The starting design is an antibody Fv modelled against a YokE-like PH domain-containing protein from Bacillus. All structures and binding outcomes here come from computation rather than measurement.

Target sequence: MIKQDLLYENELVKNYIQAYYKNQSGLSILAGNVFNSPNIPGTLVATNMRMFFYTEVMKVNKVLIEIDYKEIMKINEKKQSIGMLKTIPSIVVHHKEEEIFSTMGDLEAFSKLKSFFSVIPVNK

Starting design: VH: QVQLVQSGAEVKKPGSSVKVSCKASGGTFSSVGIHWVRQAPGQGLEWMGEILPEYGATDYNQRFKGRVTITADESTSTAYMELSSLRSEDTAVYYCARSNFIGGPFGLDIWGQGTLVTVSS VL: DIVMTQTPLSLSVTPGQPASISCRSSQSLVEILGINWLHWYLQKPGQSPQLLIYEASNRASGVPDRFSGSGSGTDFTLKISRVEAEDVGVYYCMQKYDSPGTFGQGTKLEIK

Predicted structure:
């Protein structure tokens, strides 16, 4: 559960959406399974200061990624590989690194995810 | 419809272990958590722990940590709960139950039929 | 551990009359998104528990609209507008706001 102590002083939640975050560690890919990297379920939270991705999959460090709006250079859509010859639509947030979000092929949910990102500030 | 079907009743001696299975039929373990809840005779409900089968992530009630192990086999849609070092106080009905952790009701929306485990000498 | 306290522990109701069950938590169950992580279950005699209300106020699929949940933070209420014979059983509130998940003691509902 997303507790109050995850917010900075004067931080206000503006919007949120459930999504999957692509883990960039790559360790699960080395196990030789059918997915190249795990997609972790959780909640994208947009505040007046940043967005962050919260998940219950991990017991420690439940905020997997934080993205300061001032660091976002580009947000675009692309197809994500989830196995041999299988792709799904995804959103890529370009800041210091690439962060990949999806709805794992649920197209109705993906339309809502696109709407969530349509109002996220981008530093040009 | 998704159903959770548990293994049959067991009679065990103190000090032994029991492993109860929980199989999903009519569905998969995608985007769900499997919880284990027990109920001693005439008593209330006690949460034991959970697993996210897709990820292998577990969370245990500290009361049982060290004696309870929860596992899952995503390919067979079956979760398991093993309780070791059994005592007479562990006599209970053991339930598995499903939660959704994305896109659905976040309570325990589907329950297995329960497995009676009796611990006696 | 979050302690869940139900009142009353036993309730005897004439059919057609309302019933109300209180659940109080030792800590707030509302998260920053406004969701209250409290659920209500009914265990009918000889059966497994079944979900009635999730996230304090949402009826689970197939639950009649005579059941309603309300409350936020630490104080929650389950109401049955008109009790029917099939409503007999033990009602439990549960939190999974924090680990471990915990249940209230249960409220036994009987028909008088």
């Amino acid at each position: 559960m997303i507790k109050q102590d995850l917010l900075y002083e004067n931080e206000l939640v503006k919007n949120y959406i459930q999504a999957y975050y692509k883990n960039q560690s790559g360790l699960s890919i080395l196990a030789g399974n059918v997915f190249n990297s795990p997609n972790i379920p959780g909640t994208l939270v947009a505040t007046n200061m940043r967005m962050f991705f919260y998940t219950e999959v991990m017991k420690v460090n439940k905020v997997l990624i934080e993205i300061d709006y001032k660091e976002i250079m580009k947000i675009n859509e692309k197809k994500q590989s989830i196995g041999m010859l299988k792709t799904i639509p995804s959103i890529v947030v370009h800041h210091k690194e690439e962060e990949i979000f999806s709805t794992m092929g649920d197209l109705e949910a993906f339309s809502k995810l696109k709407s969530f990102f349509s109002v996220i500030p981008v530093n040009k | 419809q998704v159903q959770l079907v548990q293994s049959g009743a067991e009679v065990k001696k103190p000090g032994s272990s029991v492993k109860v299975s929980c199989k999903a039929s009519g569905g998969t373990f995608s985007s769900v958590g499997i919880h284990w809840v027990r109920q001693a005779p005439g008593q209330g409900l006690e949460w034991m722990g959970e697993i996210l089968p897709e990820y292998g992530a577990t969370d245990y009630n500290q009361r049982f940590k060290g004696r309870v192990t929860i596992t899952a086999d995503e390919s067979t849609s079956t979760a398991y709960m093993e309780l070791s070092s059994l005592r007479s106080e562990d006599t209970a009905v053991y339930y598995c139950a499903r939660s959704n952790f994305i896109g659905g009701p976040f309570g325990l929306d589907i329950w297995g039929q329960g497995t009676l485990v009796t611990v006696s000498s | 551990d979050i302690v869940m306290t139900q009142t009353p522990l036993s309730l005897s109701v004439t059919p057609g009359q309302p019933a109300s069950i209180s659940c109080r938590s030792s800590q707030s169950l509302v998260e920053i998104l406004g969701i209250n992580w409290l659920h209500w279950y009914l265990q009918k005699p000889g059966q497994s528990p079944q979900l009635l209300i999730y996230e304090a106020s949402n009826r689970a699929s197939g639950v009649p609209d005579r059941f309603s949940g309300s409350g936020s933070g630490t104080d929650f209420t389950l109401k049955i507008s008109r009790v029917e014979a099939e409503d007999v059983g033990v009602y439990y509130c549960m939190q999974k706001y924090d680990s471990p998940g915990t249940f209230g003691q249960g409220t036994k509902l009987e028909i008088k």

Residues are numbered sequentially along each chain. The light chain sits against the target's N-terminal stretch and reaches strand residues Tyr16 and Val45. The heavy chain lays CDR-H3 across target Gln18, Ala19, Tyr20 and Pro41, while CDR-H2 meets target Asn39, Pro41 and Val57. Each step mutates the incumbent, the best design so far, and is compared with it.

## Step 1

Does light-chain L33I reduce the binder's affinity for the target?

Prediction: Yes, affinity seems to decrease. Leu33 in CDR-L1 nestles among target Ile2, Val13, Tyr16 and Val45, whereas the isoleucine variant cannot be placed reliably. The two side chains match in size, so branching nearer the backbone probably fits this hydrophobic patch less well. Leucine stays.

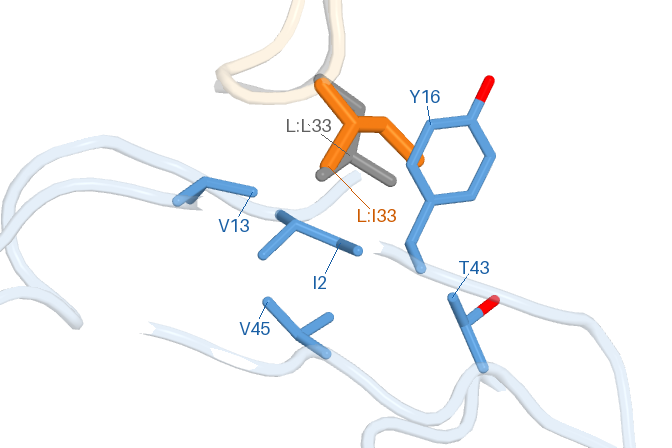
Light-chain L33I, with the old side chain gray, the new one orange, and target Ile2, Val13, Tyr16 and Val45 blue. Each close-up shows one of several predicted models, with close polar atoms joined by dashes; only those that persist from model to model count as bonds in the text.

## Step 2

Would light-chain I32V disrupt binding to the target?

Prediction: No, it is expected to enhance binding. Valine keeps this CDR-L1 position's backbone-to-backbone hydrogen bond with target Ile2 and its packing against Ile2, Lys3, Gln4 and Leu7. Contact with target Val13 disappears, as does a hydrogen bond from the heavy-chain Gly103 backbone to target Gln18. These losses do not explain the gain, though the smaller residue may sit more comfortably. I32V joins the incumbent.

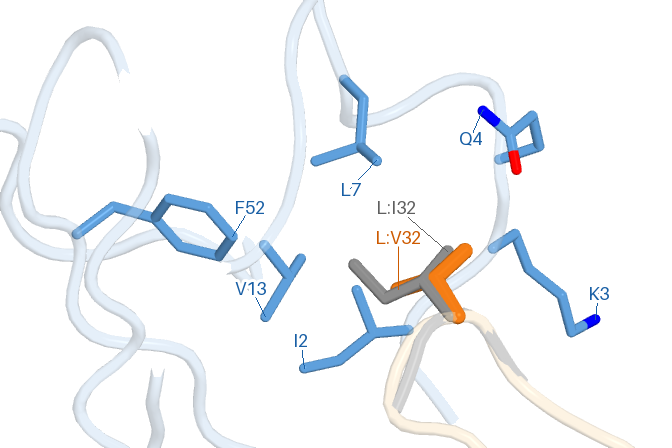
Light-chain I32V beside target Ile2, Lys3, Gln4, Leu7 and Val13.

## Step 3

Is light-chain E31D favourable or unfavourable for binding?

Prediction: Favourable. Glu31 in CDR-L1 hydrogen-bonds to the backbone of target Ile2. Aspartate keeps that bond and also packs against Ile2, suggesting that a shorter side chain of the same charge allows a closer fit. E31D is carried forward.

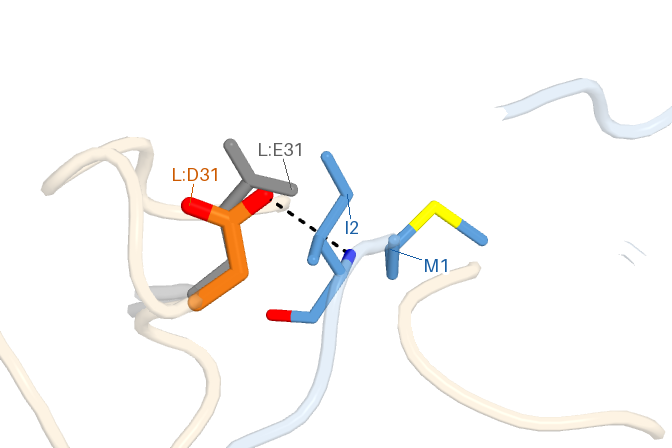
Light-chain E31D beside target Met1 and Ile2.

## Step 4

Is light-chain D98N an upgrade?

Prediction: No, a large downgrade. Asp98 in CDR-L3 forms a salt bridge with target Lys3, and with asparagine no dependable binding arrangement emerges. Since asparagine has nearly the same shape, the missing negative charge is the likely cause. Aspartate stays.

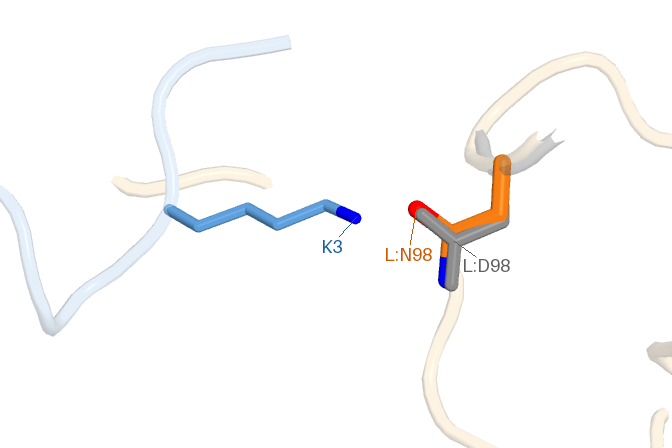
Light-chain D98N, overlaid on the incumbent's pose, near target Lys3.

## Step 5

Does heavy-chain F106Y reduce affinity for the target?

Prediction: No, affinity seems steady. Phe106 in CDR-H3 only grazes target Gln18, while tyrosine forms a hydrogen bond with it. The new bond may merely repay the cost of taking polar groups away from water. The incumbent keeps phenylalanine.

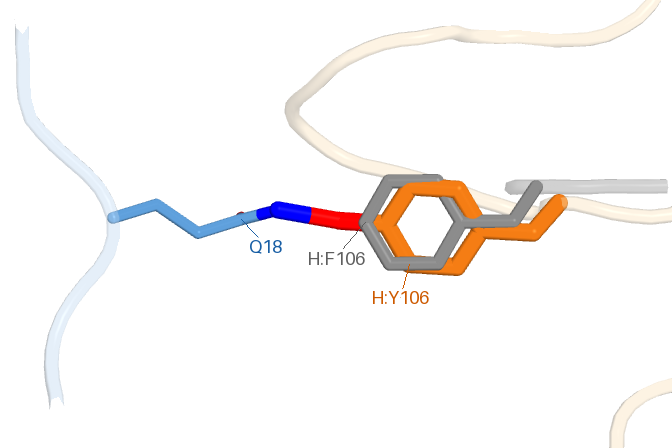
Heavy-chain F106Y beside target Gln18.

## Step 6

Would heavy-chain G56Y disrupt binding?

Prediction: No, binding looks undisturbed. Gly56 in CDR-H2 makes no lasting contact with the target, and tyrosine just brushes target Asn33. There seems to be room for a ring here but little for it to grip. The mutation is not kept.

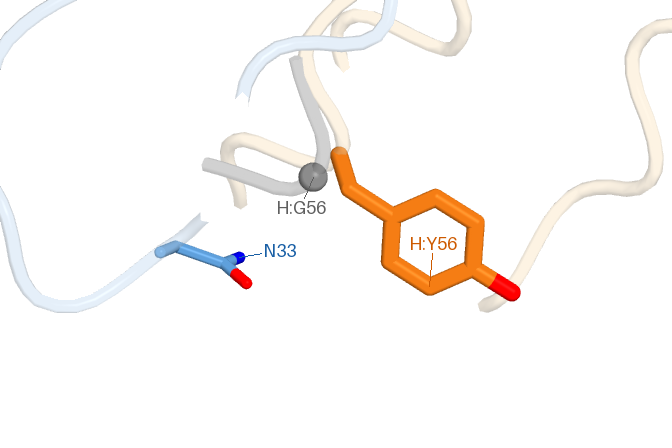
Heavy-chain G56Y near target Asn33.

## Step 7

Is light-chain I35F favourable or unfavourable for binding?

Prediction: Strongly unfavourable. Ile35 in CDR-L1 touches target Tyr16 only lightly, yet the phenylalanine variant has no convincing position on the target. So faint a contact does not explain the size of the loss; the ring may crowd Tyr16 or distort the binder's loop. Isoleucine stays.

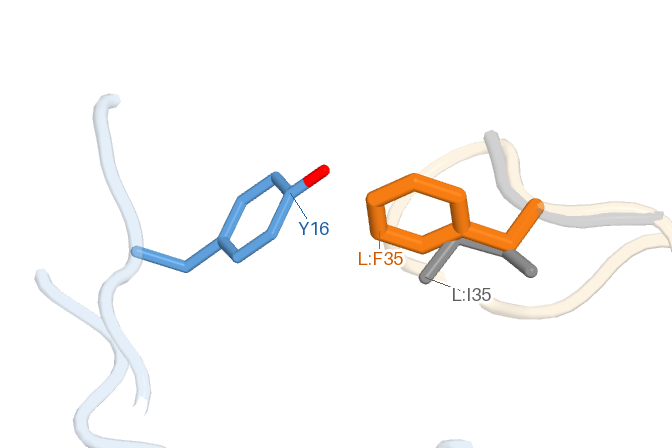
Light-chain I35F, overlaid on the incumbent's pose, beside target Tyr16.

## Step 8

Is the pairing of heavy-chain F101L and I102F an upgrade?

Prediction: Yes, an upgrade. In the incumbent's CDR-H3, Phe101 rests on target Pro41 and makes a backbone hydrogen bond to target Gln18; leucine keeps only the packing. At position 102, phenylalanine retains isoleucine's contacts with target Gln18, Ala19 and Tyr20 and trades Pro41 for Thr103. A broad ring may cover that strand better, but neither mutation is tested alone, so the credit belongs to the pair. Both are carried forward.

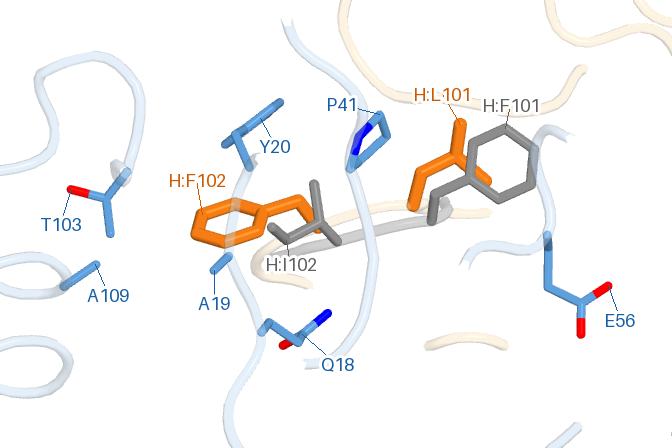
Heavy-chain F101L and I102F with target Gln18, Ala19, Tyr20, Pro41 and Thr103.

## Step 9

Does heavy-chain T58W reduce the binder's affinity?

Prediction: No, affinity seems to hold steady. Thr58 in CDR-H2 hydrogen-bonds to target Lys59 through its own backbone, and tryptophan does the same. A backbone contact can survive a change of side chain, which probably explains the tolerance. The incumbent keeps threonine.

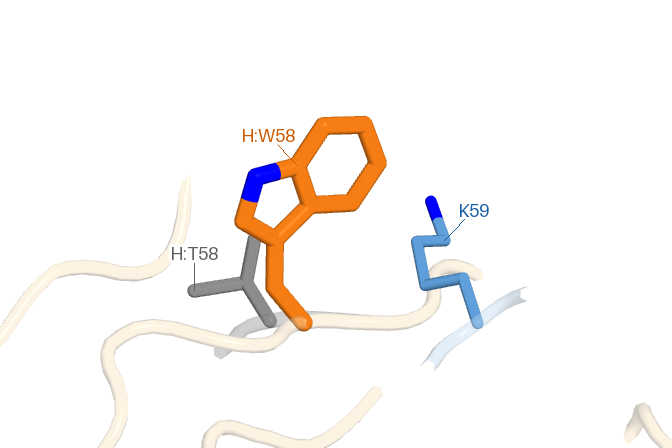
Heavy-chain T58W beside target Lys59.

## Step 10

Would light-chain L33F disrupt binding to the target?

Prediction: Yes, modelled binding is severely disrupted. Leu33 still lies against target Ile2, Val13, Tyr16 and Val45, while phenylalanine leaves the binder's placement uncertain. The ring is probably too bulky. Together with step 1, this suggests that the patch selects for shape as well as hydrophobicity. Leucine stays.

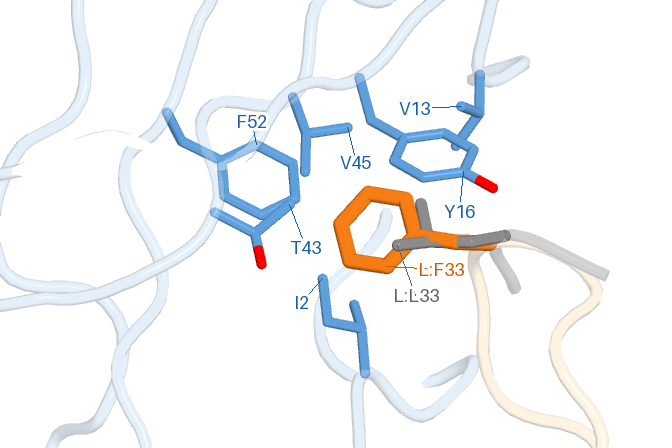
Light-chain L33F, overlaid on the incumbent's pose, among target Ile2, Val13, Tyr16 and Val45.

## Step 11

Are heavy-chain T58Q and light-chain D31Y, taken together, favourable or unfavourable for binding?

Prediction: Strongly unfavourable. In the incumbent, heavy-chain Thr58 makes its backbone bond to target Lys59, and light-chain Asp31 now packs against target Met1 and Ile2 without its earlier hydrogen bond. The double mutant yields no trustworthy complex. Because position 58 tolerates tryptophan, suspicion falls on the bulky, uncharged tyrosine, although the two effects are not separated. Neither mutation is kept.

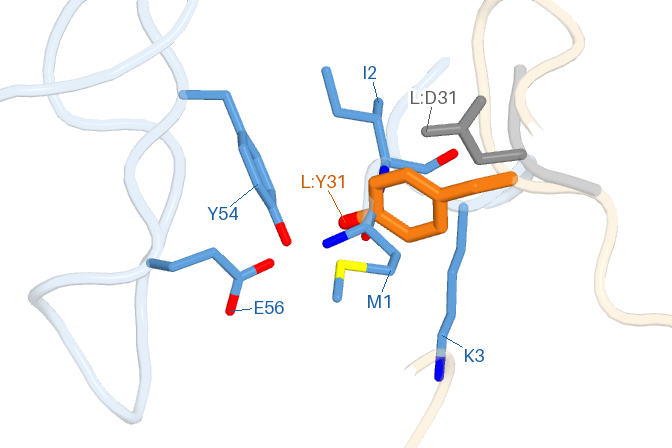
Light-chain D31Y, overlaid on the incumbent's pose, near target Met1, Ile2, Lys3, Tyr54 and Glu56.

## Step 12

Is heavy-chain L101N an upgrade?

Prediction: No, a downgrade. Leu101 packs against target Pro41, which asparagine hardly reaches. Neighbouring heavy-chain Phe102 picks up Pro41 but lets go of target Thr103. A polar amide is probably a poorer partner for the nonpolar proline ring. Leucine stays.

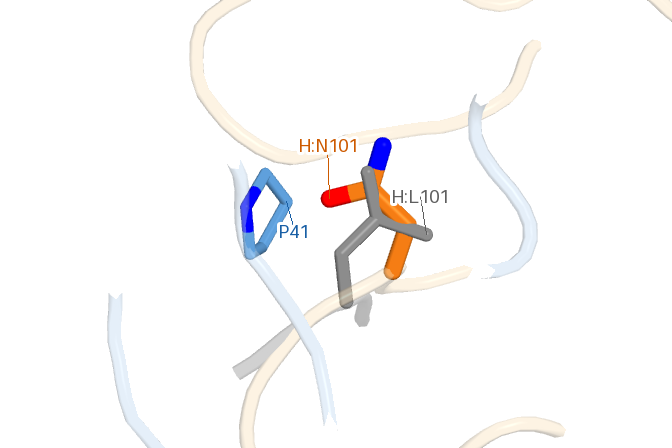
Heavy-chain L101N beside target Pro41.

## Step 13

Does combining heavy-chain F102E with light-chain L33T reduce affinity?

Prediction: Yes, affinity seems to fall sharply. Heavy-chain Phe102 covers target Gln18, Ala19, Tyr20 and Thr103, and light-chain Leu33 covers target Ile2, Val13, Tyr16 and Val45. With a charged residue at one site and a small polar one at the other, the binder cannot be positioned with confidence. Lost hydrophobic packing is the likely reason, but each mutation's share is unknown. The incumbent stands.

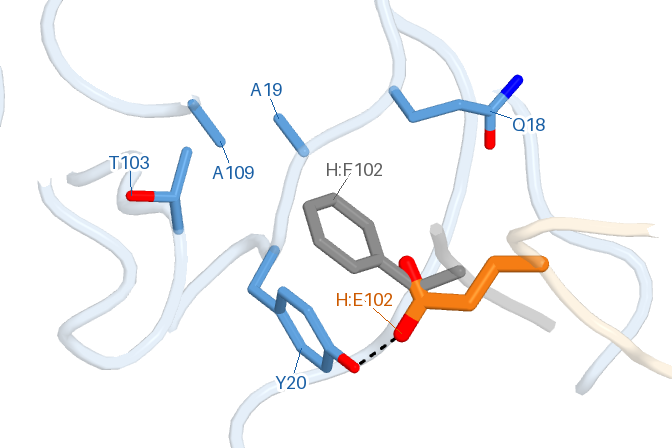
Heavy-chain F102E with target Gln18, Ala19, Tyr20 and Thr103.

## Step 14

Would heavy-chain L101A disrupt binding?

Prediction: Yes, binding is expected to suffer greatly. Leucine rests on target Pro41, whereas alanine has no consistent target contact. Alanine fares badly despite being nonpolar, so this position apparently needs enough length to reach the proline. Leucine is retained.

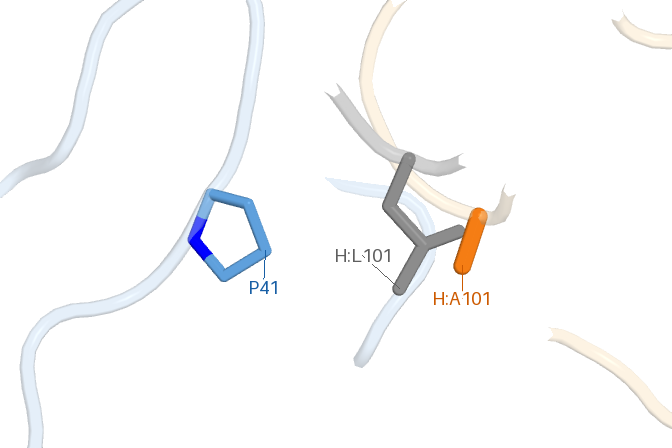
Heavy-chain L101A near target Pro41.

## The final design

The best design in the series is the one from step 8, carrying light-chain E31D and I32V with heavy-chain F101L and I102F. Its predicted binding is far better than the starting design's, and its interface is modelled with confidence.

Final design: VH: QVQLVQSGAEVKKPGSSVKVSCKASGGTFSSVGIHWVRQAPGQGLEWMGEILPEYGATDYNQRFKGRVTITADESTSTAYMELSSLRSEDTAVYYCARSNLFGGPFGLDIWGQGTLVTVSS VL: DIVMTQTPLSLSVTPGQPASISCRSSQSLVDVLGINWLHWYLQKPGQSPQLLIYEASNRASGVPDRFSGSGSGTDFTLKISRVEAEDVGVYYCMQKYDSPGTFGQGTKLEIK

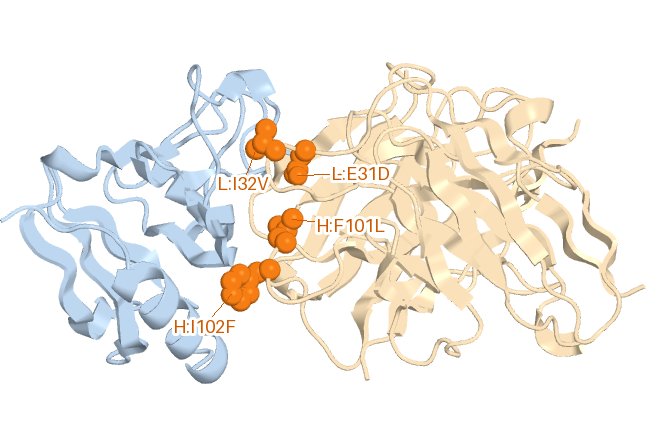
The whole final complex, with the target pale blue, the binder pale orange and the side chains that differ from the start as orange spheres.

## What this target wants

Around the target's N-terminus, the predictions favour a compact, closely fitted CDR-L1. That means aspartate at light-chain 31, valine at 32 with its backbone bonded to target Ile2, and leucine at 33 against target Ile2, Val13, Tyr16 and Val45. They also favour a negative charge at light-chain 98, opposite target Lys3.

On the heavy chain, they favour leucine at 101 reaching target Pro41, paired with phenylalanine at 102 across the target strand from Gln18 to Tyr20. Heavy-chain Ser31, Leu52, Glu54 and Tyr55 and light-chain Trp37 and Tyr97 also contact the target, but no alternatives are tested there. The larger side chains tried at heavy-chain 56, 58 and 106 bring no predicted benefit.

The predictions argue against phenylalanine at light-chain 33 or 35, isoleucine at light-chain 33, a neutral amide at light-chain 98, and a short or polar residue at heavy-chain 101. Tyrosine at light-chain 31, threonine at light-chain 33 and glutamate at heavy-chain 102 also look risky, though that evidence comes only from paired mutations.